# Mutating a minibinder against an IclR family transcriptional regulator

The starting design is a 69-residue helical minibinder that lays its second and third helices across a loop-rich surface of an IclR family transcriptional regulator from Synergistota.

Target sequence, possibly a single domain of the protein: MGSLDKAMSILKHLGDPPYEFNLSELASFVDIGKSGAFKILKTLQAHNFVIQDFLTKKYHLSPIMIRLGNVYGRLKGIEEIIRPVLSYISRTLGETTYITVWEGDRAFPAYKNVVRGGCYDAADFIGTSIPLNSGGSAMVLCAYQDGELMRKILSTAELEKRTPFTIMDRECLLEEYGKIRERGYAIEDETFSLGEITLAVPIFAQEGVVIASLGLSAPKHHLPEEKIPEWIHILKKGAEEISISFRFRH

Starting binder sequence: PSEEELIKMYEEQIKKYEEEILELAEKYGLEEDIPIIREQMEGKARKKSPKDLAGIFKVHLERLKKEYG

Backbone model:
């Protein structure tokens, strides 16, 4: 991993809680010495992407990120509804929630509400998207793509086995996408991480047209099987609220 | 029971579940998956409370028995 890759990884990491890190933490995060990390951070500071707090010496993202984020059009106009919806669901159910978007042939987390001590996808946000064969929120997005397009995407995708239960057969995966589309939600049961479950639902721009997915990840023992329909209902209500806001603004 | 006694209880359960998971993985012909199972268990041990970790390993053990038992 070259120094440019490490710089991008540092930028992404600063977008995760606690949103500020000291030099040692950032150097350790990208597995380099402090002098190397300091050089990278000086470059990021010189371009106004990162600011170092004078008192704490911790690094955080600069306000330039607001300007860059404002040009992303997929979720434009519904940002103010997304955060309260995630917060409400996380407070109500006690688990981490997030919004995932589709770009190109990949699924990316766009928003999240992390609950202290809760579960979240174990996926490393640095340099990676959400796996299409094990991430429940990504699988919802795949379920609403054209089937032939998904077959092509999967034919060249590097599918990683993360647990004994990860779906590795591409035909089985396509069948699962079909089931997700038919029932309107995904239950990702230990295919991403041992002992964890993800529930995810689509967010529609209009019937059949998905703009994002709304997901929740939890330790499986926190979610009795009989409660799953209730939690899915809560997620669907949140997704509908976001959908209504999107349609009103567009 | 004290908080320290509860933590010790969970740590003992975790060790027992971990050993049984690995034994069953071998018994059920999942030897090729043992490295990824170990990596997952070790990663979670650094991030989860003893209570949550015990629950996670218990659920995984039950899943192995259900799928392969």

All structures and binding changes here come from computational prediction, not from experiments.

On binder helix 2, D33 forms a salt bridge with target K161, while I36 and I37 lie along target residues K161 to P164. Binder Q40 and K44 hydrogen-bond to target S193 and nearby backbone, and binder K44 and K48 pair with target E196. On helix 3, H60 rests against target P164, F165 and L194, R63 pairs with target D189 and E190, and V59 meets target K220 and H221. Mutations are always in the binder, and residues numbered above 69 are always the target's. Each candidate is compared with the reference, the best design so far.

1. I56V shortens a helix 3 residue that only grazes target L194, G195 and H221. The mutation is predicted to diminish binding and is dropped. The candidate has no reliable placement on the target, so there are no new contacts to read, but a smaller side chain may lose what little reach isoleucine has.

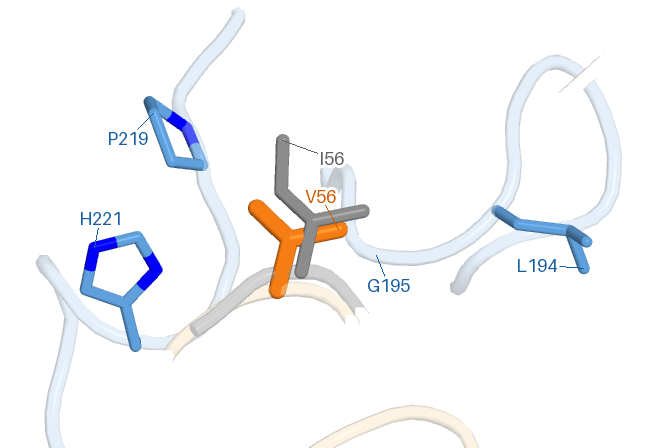
I56V near target L194, G195, P219 and H221, with the old side chain in gray, the new one in orange and target residues in blue. Only one of the repeated predictions is pictured each time, with dashes for its possible hydrogen bonds; only those that persist from model to model count as bonds in the text.

2. L64F puts an aromatic ring on helix 3, where leucine just brushes target F165. This candidate comes out behind in the prediction. Its pose is uncertain, so nothing supports the ring stacking one might expect between neighboring phenylalanines.

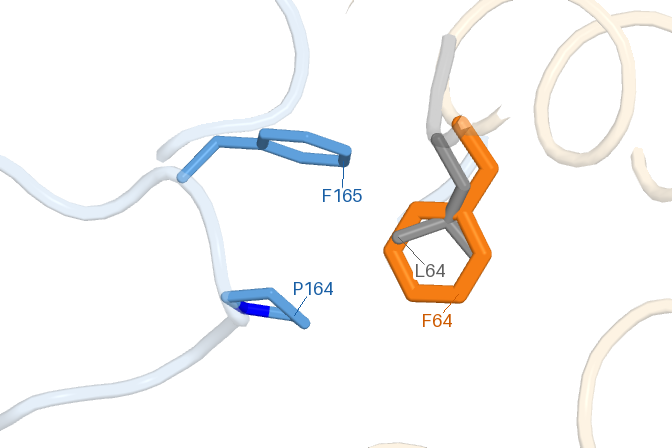
L64F beside target P164 and F165.

3. D52R reverses a charge near the start of helix 3, in light contact with target H221 and H222. Predicted affinity decreases, and no dependable pose emerges. A short carboxylate can accept hydrogen bonds from histidines, so it plausibly suits this spot better than a long, positive side chain.

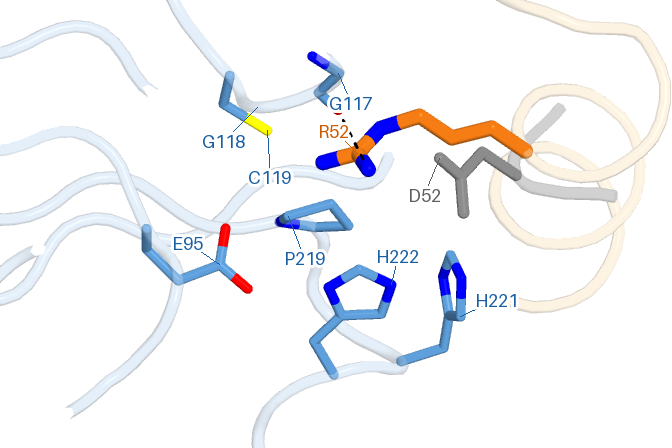
D52R with target H221, H222, P219 and the G117 to C119 loop.

4. Q40Y+I56L changes both interface helices. Binder Q40 hydrogen-bonds to target S193 and the R162 backbone while leaning on L194, and I56 skims target L194, G195 and H221. The pair underperforms badly in silico and cannot be placed with confidence. Losing the glutamine's hydrogen bonds is a reasonable suspicion, but this candidate does not separate the mutations.

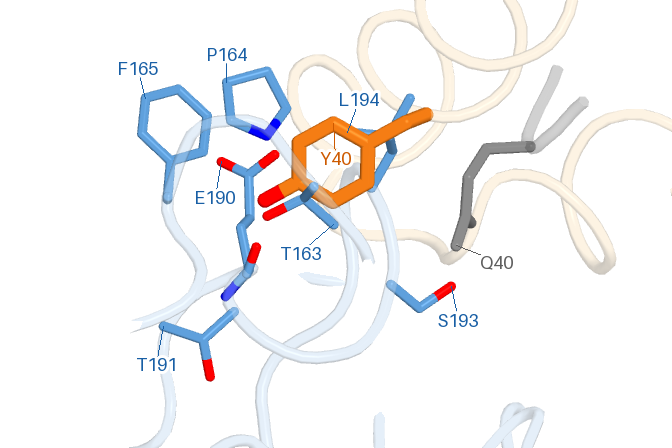
Q40Y, with the variant laid onto the earlier design's pose, among target T163, P164, F165, E190, S193 and L194.

5. I56N+L64M places a polar amide where isoleucine grazes target L194, G195 and H221, and a flexible chain where leucine brushes target F165. Together they are expected to hurt, so the starting design remains the reference. The binding geometry is unresolved. Asparagine may be a poor neighbor for target L194, although either mutation could be responsible.

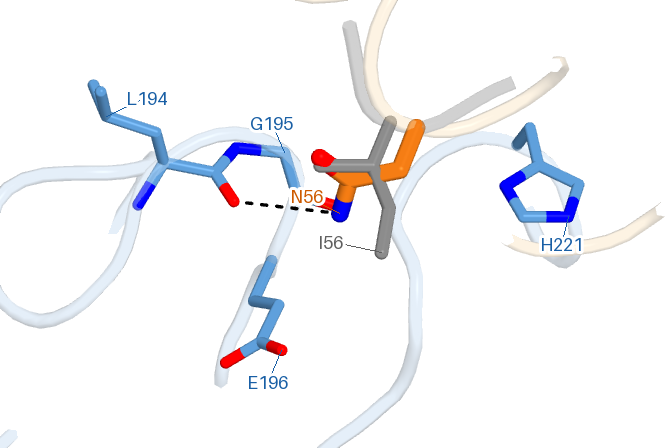
I56N near target L194, G195, E196 and H221.

6. I36M replaces the branched helix 2 residue lying along target K161, R162 and T163. It is predicted to boost binding and becomes the reference. Methionine covers the same residues, while binder I56 gains contact with target P219 and binder D33 leaves target P164. The longer, unbranched chain may follow the loop more comfortably, though the contacts alone do not settle the reason.

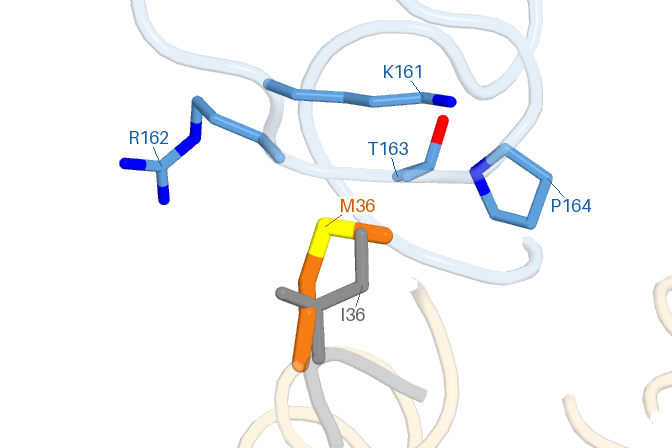
I36M along target K161, R162, T163 and P164.

7. H60F exchanges rings in the middle of helix 3, where histidine sits against target P164, F165 and L194 and hydrogen-bonds to E190. The candidate comes out ahead in the prediction, and H60F is carried forward with I36M. Phenylalanine gives up the hydrogen bond but keeps the nonpolar neighbors, and binder I56 and F57 now settle against target L194. This patch seems to value hydrophobic surface above that polar link.

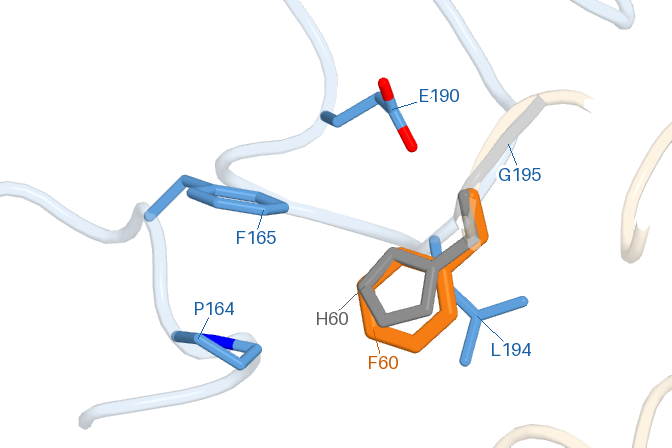
H60F among target P164, F165, E190, L194 and G195.

8. G55E adds an acidic side chain to helix 3, where glycine scarcely reaches target H221. Predicted affinity decreases, and glycine stays. The glutamate does lie against H221, and binder Y68 picks up target F165 and the P164 backbone. However, binder D52 loses the hydrogen bonds it makes to target H221 and H222 in the reference, and binder K48 loses its salt bridge to target E196. The new carboxylate may disturb its acidic neighbor.

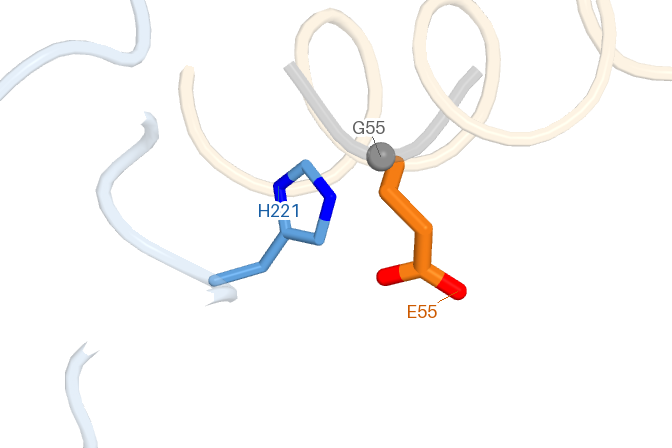
G55E beside target H221.

9. Q40Y alone replaces a glutamine that, in this reference, hydrogen-bonds to target S193 and the backbone of R162, F192 and L194. It is predicted to diminish binding sharply. Tyrosine rests on target L194 and G195 without those bonds, and the pose shifts. Binder D33 and Y68 gain contact with target P164, but binder M36, K44 and K48 lose contacts with target K161, L194 and G118, respectively. The ring probably cannot fit where the amide bridges the loops.

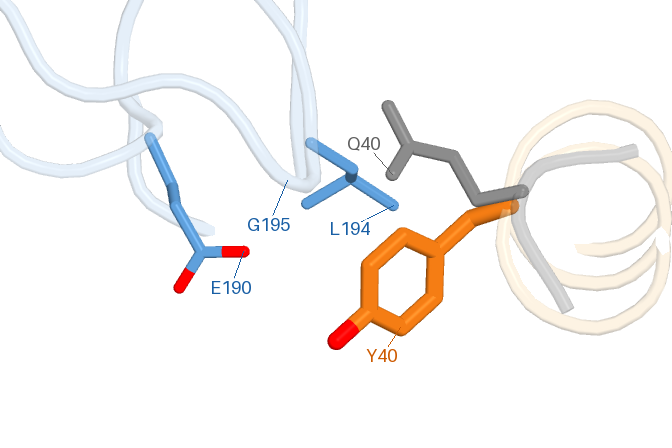
Q40Y, with the old binder laid onto the new pose, near target E190, L194 and G195.

10. Q40M swaps the same loop-bridging glutamine for a nonpolar chain of similar size. This candidate falls far behind in the prediction. Methionine reaches target T163, S193 and L194 but makes no hydrogen bonds there. Binder D52 also loses its bonds to the target histidines, and binder K48 its salt bridge. With both replacements faring so poorly, the amide's chemistry appears to matter beyond its size.

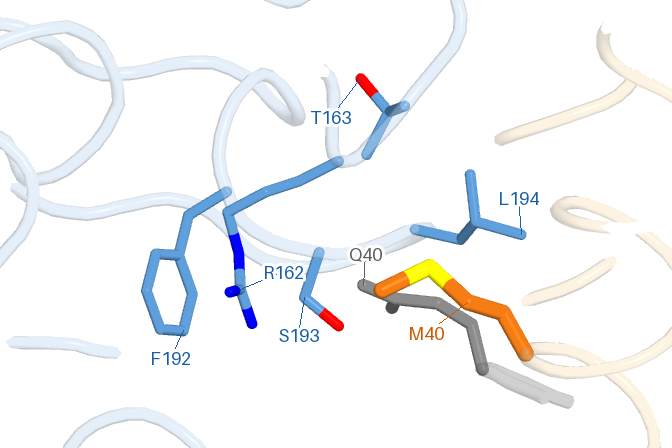
Q40M among target R162, T163, F192, S193 and L194.

11. E67W installs a large aromatic near the end of helix 3, where glutamate lies against target F165. The mutation is expected to hurt and is not kept. Tryptophan touches the same F165 and finds no further partner, so the contacts leave the decline unexplained.

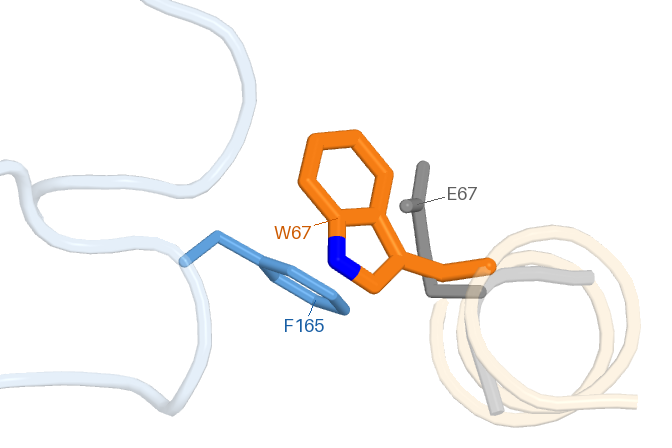
E67W beside target F165.

12. Q40Y+K51P combines tyrosine at the hydrogen-bonding glutamine with proline at the start of helix 3, where lysine only grazes target H221. Predicted affinity decreases steeply. Proline makes no lasting target contact, and tyrosine again lies on target L194 and G195 in a shifted pose. Binder M36 trades target K161 and R162 for L194, and binder K44 loses its bond to target S193. The resemblance to Q40Y alone suggests that tyrosine is enough to explain the loss.

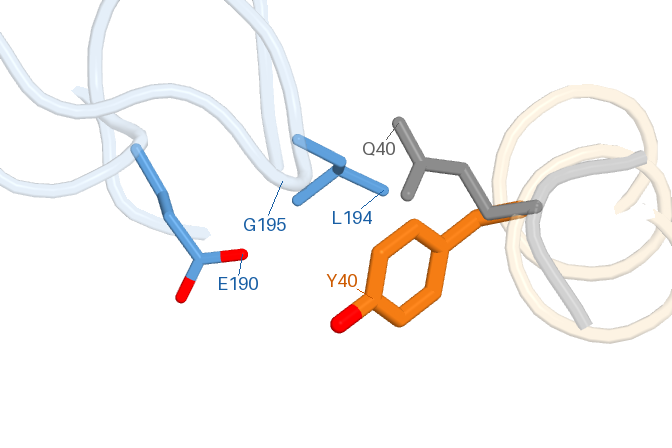
Q40Y in the double mutant, with the old binder laid onto the new pose, near target E190, L194 and G195.

13. D52A removes the carboxylate that hydrogen-bonds to target H221 and H222. It underperforms by a wide margin in silico. Alanine keeps only a faint contact with H221, binder I56 comes away from target L194 and P219, and binder K48 exchanges target E196 for the C119 backbone. Taken with D52R, this suggests that the aspartate pins this end of helix 3 to the target.

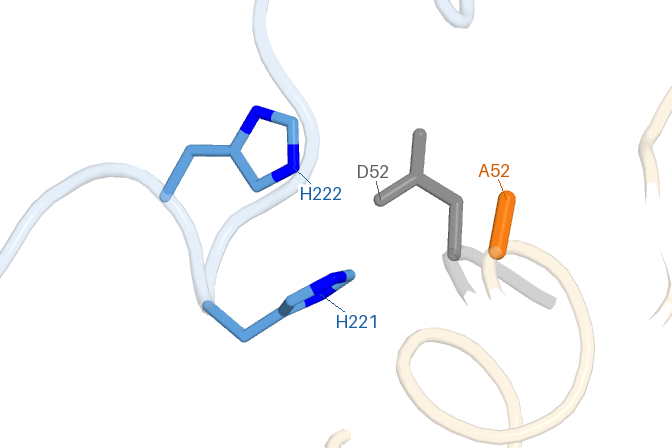
D52A beside target H221 and H222.

14. I56M+R63K makes two conservative changes on helix 3. Isoleucine contacts target L194, G195 and P219, while arginine leans on target F165, pairs with D189 and E190 and bonds to the D189 backbone. The candidate outperforms the reference in silico and replaces it. Methionine lies over target G195, E196 and P219. Lysine keeps the D189 salt bridge and still touches F165 and E190, with the like charge of target K220 still close. Binder D52, L64 and Y68 gain contacts, while K48 loses its salt bridge to target E196, which therefore seems dispensable. Helix 3 may seat better overall, but neither mutation can be credited alone.

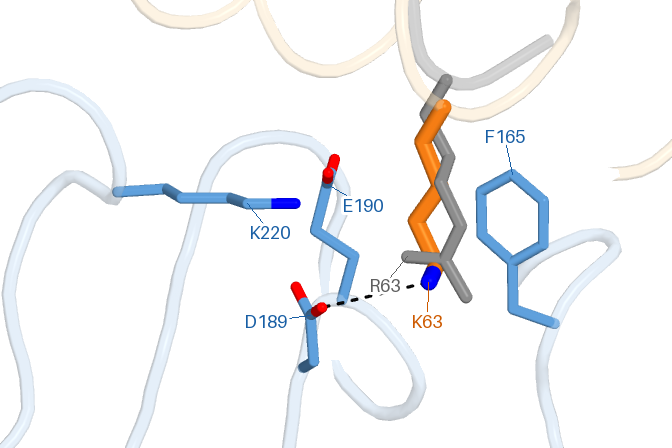
R63K among target F165, D189, E190 and K220.

15. K47Y replaces a lysine at the end of helix 2 that forms a salt bridge with target D124. Predicted binding is essentially unchanged, and the reference stands. Tyrosine finds no steady partner, and binder M36 loses touch with target K161. The salt bridge apparently contributes little, as is common for ion pairs exposed to water.

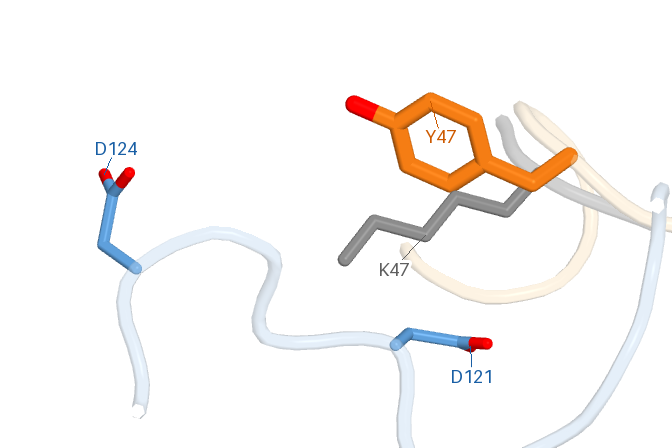
K47Y near target D121 and D124.

16. D33T+M36D alters adjacent turns of helix 2, where aspartate pairs with target K161 and methionine covers K161, R162 and T163. The combination is expected to hurt severely and yields no trustworthy pose. It removes a salt bridge partner and puts a charge where nonpolar side chains have served, and either change could be costly.

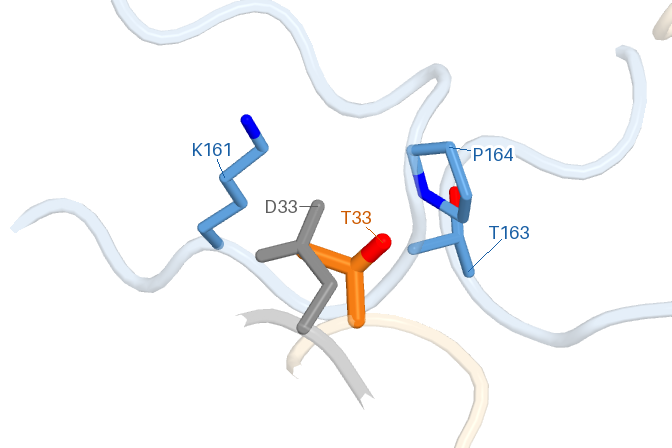
D33T near target K161, T163 and P164.

17. V59M lengthens a helix 3 residue that meets target G195, K220 and H221. The candidate comes out about level in the prediction, so valine stays. Methionine retains K220 and H221 but not G195, suggesting that the site tolerates extra length without rewarding it.

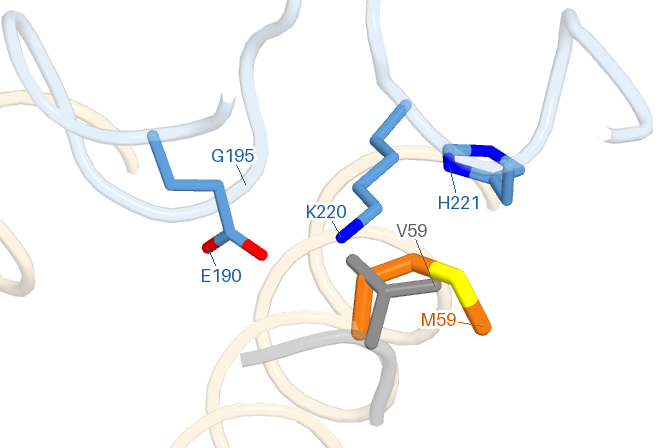
V59M among target E190, G195, K220 and H221.

The best design overall is candidate 14, which carries I36M+I56M+H60F+R63K. It comes out far ahead of the start in the prediction, with a confidently modelled interface.

Final binder sequence: PSEEELIKMYEEQIKKYEEEILELAEKYGLEEDIPMIREQMEGKARKKSPKDLAGMFKVFLEKLKKEYG

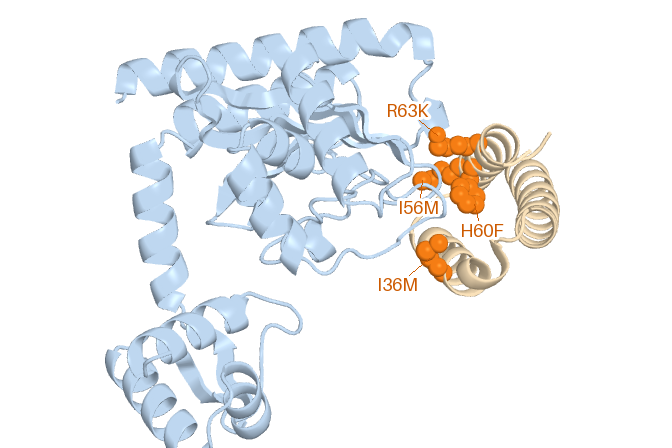
The whole final complex, with the target in pale blue, the binder in pale orange and side chains that differ from the start as orange spheres.

The predictions favor a binder that combines precise polar anchors with nonpolar cover for the target's loops. The clearest anchors are glutamine at binder position 40, bonding to target S193 and the surrounding backbone, and aspartate at 52, facing target H221 and H222. Phenylalanine is favored at 60, against target P164, F165 and L194, and methionine at 36, along target K161 to T163. Methionine at 56 and lysine at 63 are favored as a pair. Binder D33 and K44 keep salt bridges to target K161 and E196, though neither is tested alone, while positions 47 and 59 tolerate the replacements tried.

The predictions argue most strongly against replacing binder Q40, trimming D52 to alanine, or combining threonine at 33 with aspartate at 36. They also disfavor arginine at 52, glutamate at 55, a shorter side chain at 56, and the aromatics tried at 64 and 67 beside target F165.